# Reading a minibinder's interface with cytidine deaminase

## The covered surface

The binder covers a patch of an Actinomycetota cytidine deaminase made of the amino-terminal segment, an arginine-bearing helix and a neighboring strand-and-loop region. All structures and binding effects here are computed, and none has been checked by experiment.

Target sequence: MDVDWEMLRARARRASERAYVPYSKYRVGAAAITDTGEVVTGANVENASYGLTLCAECALVSKLHTDALGKRLVAFACVDAAGAPLQPCGRCRQLLYEFGGPGLLIDGPAGTLTLDDLLPWAFGPQHLEEG

Starting binder, 85 residues: SLTPEQKMEIGKLLAQDDVKGALKLFDEYAGDNLSYDEAEDYAENAVDVYIYHNPDIAKDKKKKKKLKKKEEELMKRFEKELAKR

Structure prediction before any mutation:
Amino acid sequence: MDVDWEMLRARARRASERAYVPYSKYRVGAAAITDTGEVVTGANVENASYGLTLCAECALVSKLHTDALGKRLVAFACVDAAGAPLQPCGRCRQLLYEFGGPGLLIDGPAGTLTLDDLLPWAFGPQHLEEG
Amino acid sequence: SLTPEQKMEIGKLLAQDDVKGALKLFDEYAGDNLSYDEAEDYAENAVDVYIYHNPDIAKDKKKKKKLKKKEEELMKRFEKELAKR
């Protein structure tokens, strides 16, 4: 698949404008293409207790399911307020794995990555199945 | 909310330069109580879904730009309809 990364970064940057970041002022936006071709977005929501901060990816996967924008993620981009690519944090890589799996395409500064590149040997839904 | 199939139909009409037809389907599928922000999301995703399933358009920046302009025209018409309420 030939992903329109420029479009996806633009959607992520636009989403970052709606971030709730009164403490850090560090806006993060995320955007993904789903298995239906829909685009879903999210932005970070800080908490005064920093351990409770919700990442842009968390908002994105929540919206994917609750708004029925598809079942799987195909391509994902995460950016700062300037639109520069950001890597997902470790927790968020696991959140993305649930919906995109190892083949999820990730926007990287040096080119396209897969989620397997970022989270090798991941624990996933297949490990909860009875064989 | 609109299904991917309904979004595909709306996107197709926009690609055919039938903005009035797209608005009619949009109102039919989305109903009368749609906010501007909800409508904007649906229209944008209708274009996204159509592009995703049409490789010739997906690879052509001019065709994508033309389709995006039709989405904007749809939203201008929707805004005028909303203002009458």

Each round makes substitutions in the binder and is compared with the working design, the best so far.

## Around binder helix 5

Q: In round 1, does H53N+K68L improve affinity? Binder H53 grazes target T36, and K68, in helix 5, lies near the like-charged target R11.

A: No, predicted affinity is far poorer. No reliable binding pose emerges, so the contacts cannot explain the loss.

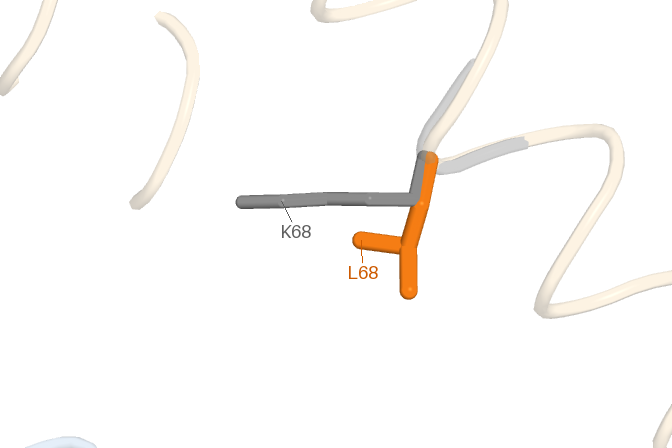
K68L is overlaid on the earlier pose, with the old side chain gray and the new orange; target residues, blue in close-ups, are too distant to draw here. Dashes in these pictures mark polar contacts in a single prediction; only those that persist from model to model count as bonds in the text.

Q: What is the expected effect of round 2, T3S+I51A+K64R+K70R? Only K64 has a steady contact, a salt bridge to target D4.

A: It is expected to diminish binding. R64 keeps the bridge and the other three stay off the target, leaving the cause unclear.

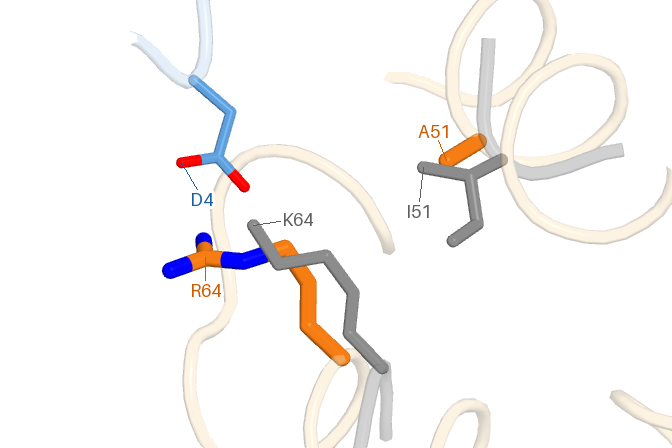
K64R and I51A are shown with target D4.

Q: Would round 3, E44D+D48M+V49M+K64Y, compromise the binder's hold? In helix 3, E44 pairs with target R11 and R14, D48 pairs with R11 and touches V39, and V49 rests on E38. Binder K64 pairs with target D4.

A: Yes, probably severely, and no dependable pose is found. Removing two charged partners while enlarging V49 may disturb too much at once.

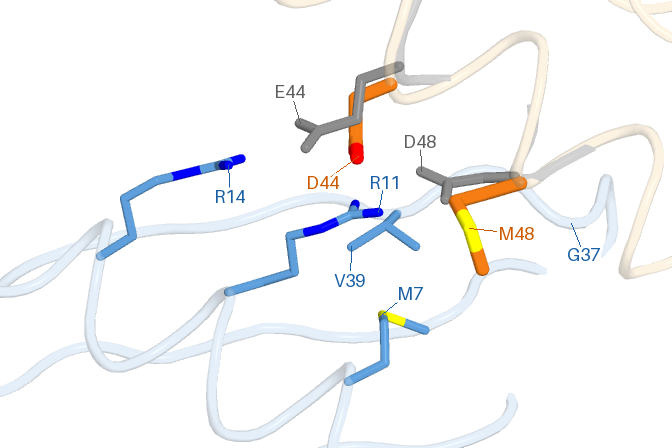
E44D and D48M are overlaid on the earlier pose beside target M7, R11, R14, G37 and V39.

## Binder helix 3 and the target's strand

Q: Does round 4, K24R+F26L+D48S+R77L, improve affinity? Of these positions only D48 steadily touches the target, at R11 and V39.

A: Yes, predicted affinity is better, and this becomes the working design. S48 hydrogen-bonds to the backbone of target G37. Binder P4 and N45 now lean on target E38, binder D41 pairs with target R11, and binder K68 replaces K64 as the partner of target D4. A small hydroxyl side chain may seat the helix better against the strand, though the other substitutions could contribute.

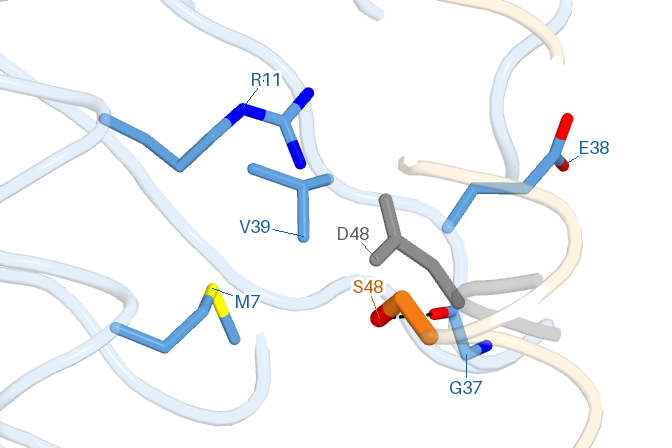
D48S is shown with target M7, R11, G37, E38 and V39.

Q: How is round 5, E40A+E44Q+S48D+K68R, expected to affect binding? Binder E40 brushes target R14, E44 pairs with R11 and R14, S48 bonds to G37, and K68 pairs with D4.

A: Binding should weaken. Q44 still touches target R11 but forms neither salt bridge, and R68 sits near that same positive charge. D48 resumes its old contacts, and round 4's gains at target E38 disappear. Lost charge pairing and altered seating are both plausible causes.

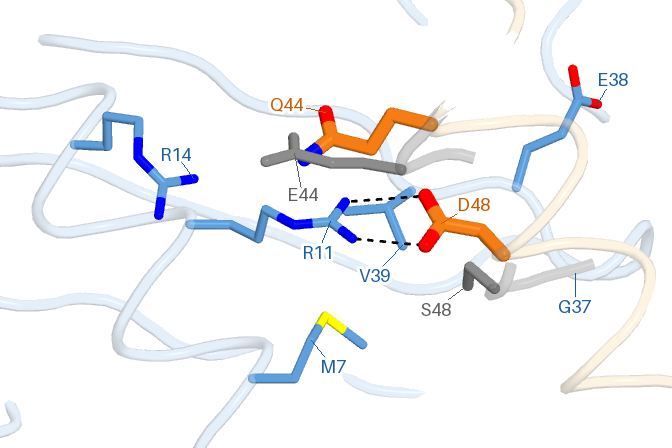
S48D and E44Q are shown with target M7, R11, R14, G37, E38 and V39.

Q: Is round 6, E44D+Y52H+H53Q+K68Y, likely to loosen the hold? Binder E44 pairs with target R11 and R14, and Y52 lies across target M1, I33, D35, T36 and G37. Binder H53 bonds to the backbone of target T36, and K68 pairs with target D4.

A: Yes, the predicted loss is large. D44 keeps both bridges and Y68 hydrogen-bonds to target D4, but Q53 loses the backbone bond. H52 bonds to target D35's backbone while giving up M1 and I33. The smaller ring may cover this partly nonpolar patch too poorly.

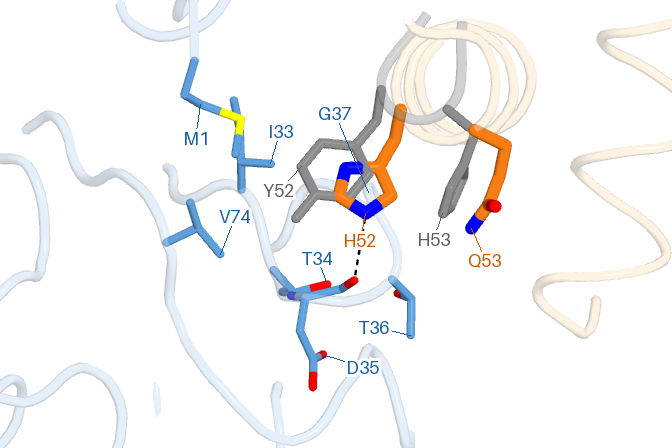
Y52H and H53Q are shown with target M1, I33, T34, D35, T36, G37 and V74.

## The target's amino-terminal corner

Q: Does round 7, K64R+K68Y, give better affinity? Binder K64 only skims target D4, while K68 forms a salt bridge with it.

A: Yes, modelled affinity improves, and both substitutions enter the working design. R64 lies against target D4 and pairs with it, while Y68 hydrogen-bonds to D4 and rests on M7. Binder K59 also reaches target D2, although the P4 contact with target E38 and the D41 bridge to target R11 lapse. Arginine appears to supply the charge while tyrosine adds nonpolar contact. Each appeared earlier in a losing set, so their context matters.

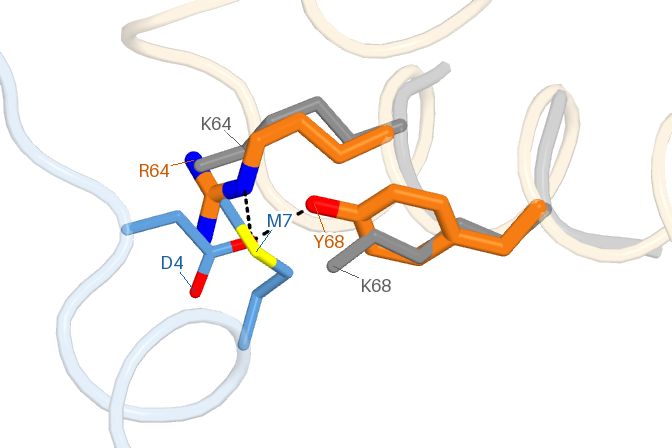
K68Y and K64R are shown with target D4 and M7.

## Along binder helix 3

Q: What should round 8, V49K+A58R, do to binding? Binder V49 nestles against target G37 and E38, with a backbone hydrogen bond to G37. A58, in helix 4, grazes target D2.

A: It is expected to diminish binding greatly, with no credible pose. Although acidic target residues lie near both positions, a long lysine may not fit where valine sits so close to the strand.

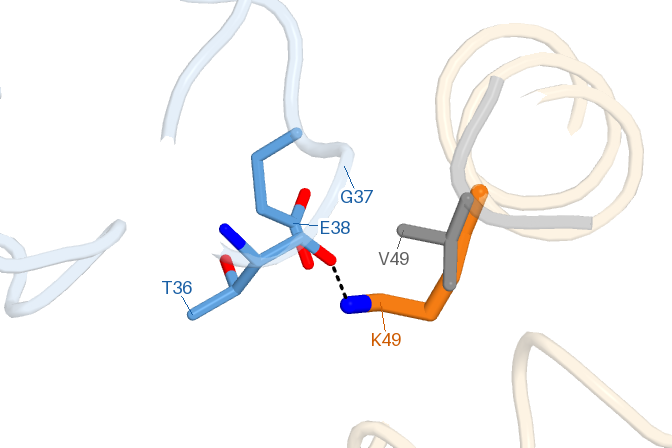
V49K is shown with target T36, G37 and E38.

Q: Would round 9, D37E+N45Y, weaken the hold? Binder D37 pairs with target R18, while N45 touches target E38 and hydrogen-bonds to the V39 backbone.

A: Yes, probably by a wide margin, and the model settles on no trustworthy pose. D37E preserves charge, so a bulky ring replacing the backbone-binding amide is the likelier, though unproven, cause.

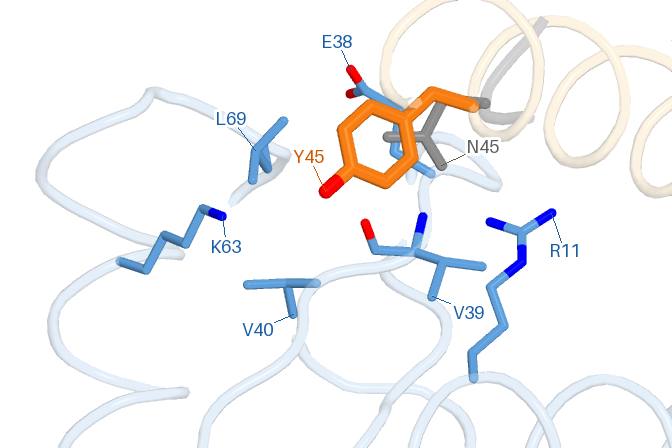
N45Y is overlaid on the earlier pose beside target R11, E38, V39, V40, K63 and L69.

Q: Does round 10, D17G+E40Q, raise affinity? Binder D17, in a loop, has no lasting target contact, and E40 brushes target R14.

A: No, predicted affinity is about equal, and the working design stands. G17 stays off the target and Q40 still brushes R14, suggesting that this marginal charge adds little.

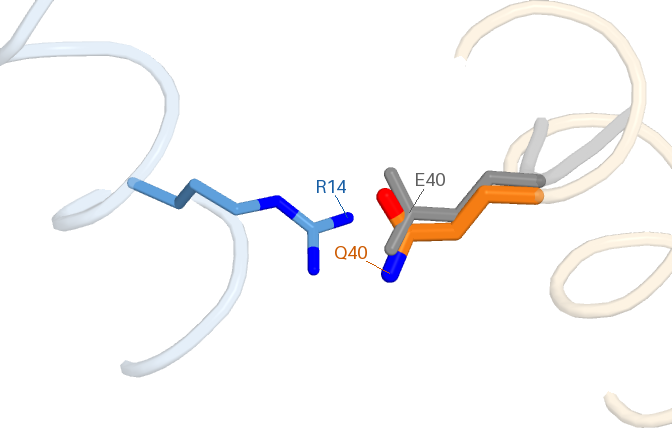
E40Q is shown with target R14.

Q: What effect is expected from round 11, E40Q+I57V? Binder E40 skims target R14, and I57, in helix 4, makes no steady contact.

A: Essentially none is expected, so neither substitution is kept. Q40 and V57 behave like their predecessors. Binder P4 regains target E38 as binder K59 leaves target D2, apparently an exchange of minor contacts.

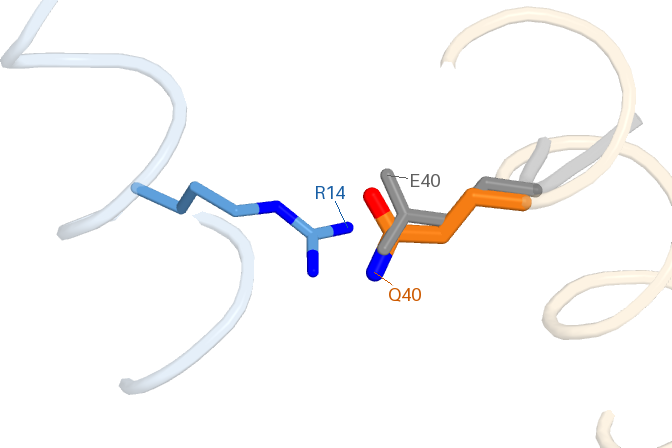
E40Q is again shown beside target R14.

Q: Would round 12, V49A+Y52A+R64I+Y68M, compromise the hold? Binder V49 and Y52 cover the target's surface around G37, while R64 and Y68 engage target D4 and Y68 touches M7.

A: Yes, a severe loss is predicted, with no convincing pose. The alanines remove packing surface, and neither isoleucine nor methionine can replace the polar bonds to target D4. Two anchors probably fail together.

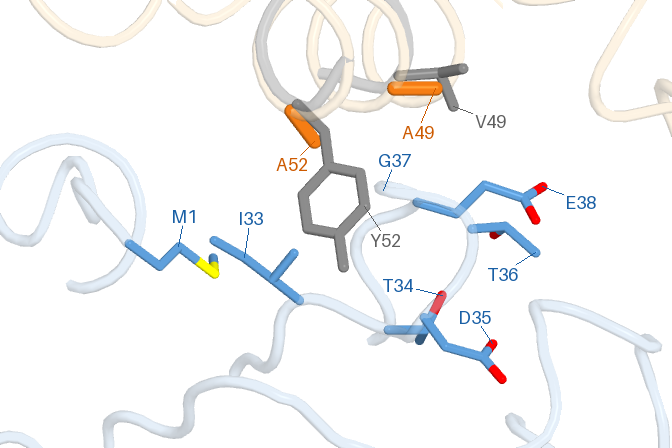
Y52A and V49A are overlaid on the earlier pose beside target M1 and I33 through E38.

## The charged flanks

Q: Does round 13, K7E+E44W, improve affinity? Binder K7, in helix 1, pairs with target E38, and E44 pairs with target R11 and R14.

A: No, computed affinity is poorer. E7 puts negative charge beside target E38, and W44 lies on target M7 and R11 without salt bridges. Binder D37 and D41 pick up new bridges to the target's arginines, but these seem insufficient compensation.

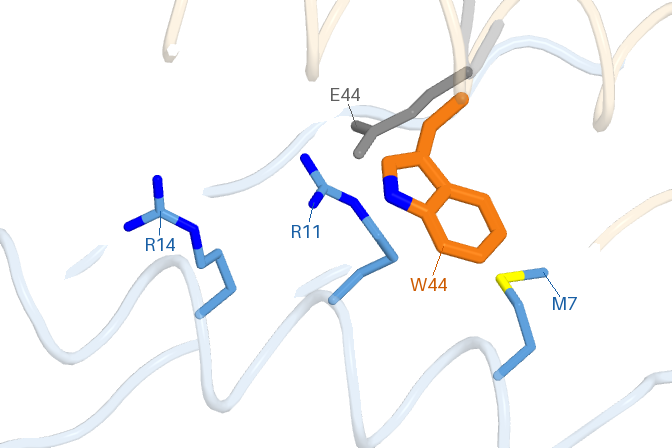
E44W is shown with target M7, R11 and R14.

Q: What is the expected effect of round 14, A58Y+K59H? Binder A58 grazes target D2, and K59 rests against it.

A: Binding is expected to diminish. Y58 covers target M1 and D2 and bonds to the D2 backbone, but H59 scarcely reaches D2 and binder V49 loses its packing against target G37. New contact at the rim may come at the center's expense.

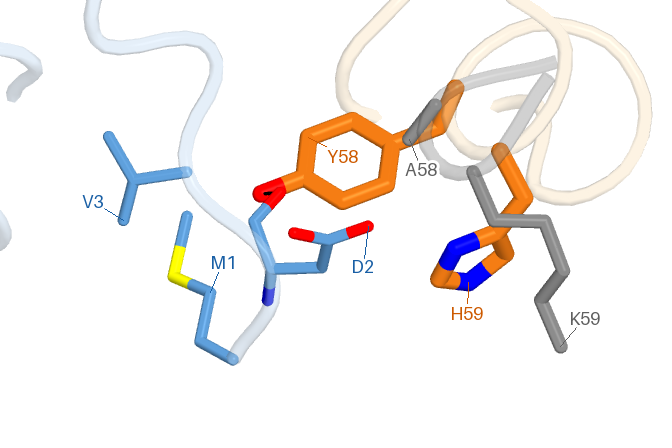
A58Y and K59H are shown with target M1, D2 and V3.

Q: Would round 15, K7Q+E44K, loosen the hold? Binder K7 forms a salt bridge with target E38, and E44 forms bridges with target R11 and R14.

A: Yes, probably drastically. Q7 keeps a hydrogen bond to target E38, and K44 touches target R11, but all three bridges vanish. A positive charge facing the arginines may explain why this pair fares worse than round 13's.

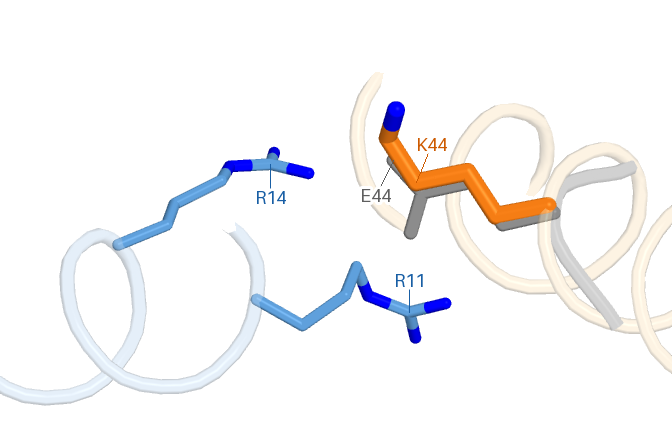
E44K is shown with target R11 and R14.

Q: Does round 16, H53F+K59E+R64K+E71D, give better affinity? Binder H53 and E71 graze target T36 and R11 respectively, K59 touches target D2, and R64 pairs with target D4.

A: No, predicted affinity is poorer. F53 settles on target T36, but E59 and D71 make no steady contact and K64 only skims target D4. Weaker engagement of the acidic corner plausibly outweighs the gains, which include binder D41's restored bridge to target R11.

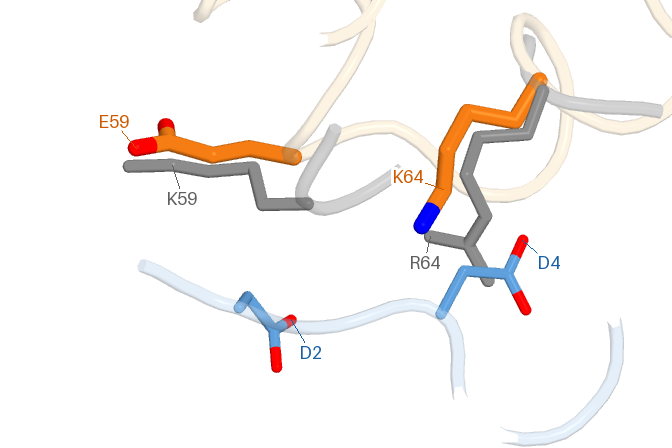
R64K and K59E are shown with target D2 and D4.

## The whole interface

The best design comes from round 7 and carries K24R+F26L+D48S+K64R+K68Y+R77L. It is predicted to bind better than the starting design, with a confidently modelled interface.

Final binder: SLTPEQKMEIGKLLAQDDVKGALRLLDEYAGDNLSYDEAEDYAENAVSVYIYHNPDIAKDKKKRKKLYKKEEELMKLFEKELAKR

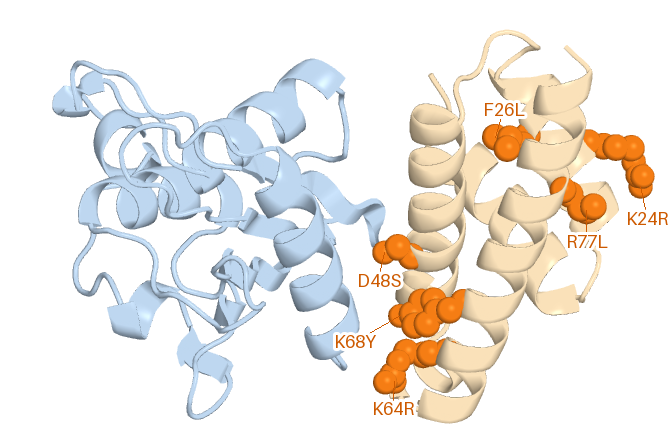
The final complex shows the target in pale blue and the binder in pale orange, with side chains changed from the start as orange spheres.

The predictions favor compact side chains along the target's G37 to V39 strand: binder N45 and S48 for backbone hydrogen bonds, and V49 for close packing. Beside them, binder Y52 spreads a large ring over target M1, I33 and the adjoining loop.

Around that center, the models prefer complementary charges: an acid at binder position 44 for target R11 and R14, D37 for target R18, and K7 for target E38. At the amino-terminal corner, binder R64 and Y68 share target D4, with the tyrosine also covering target M7. Binder K59 and K61 meet target D2 and E6, while position 40 tolerates a neutral amide.

Because substitutions come in groups, these preferences remain inferences. The predictions argue against bulk at binder positions 45 and 49, smaller residues at 52, neutral or reversed charges at 7 and 44, and rim contacts that cost central packing.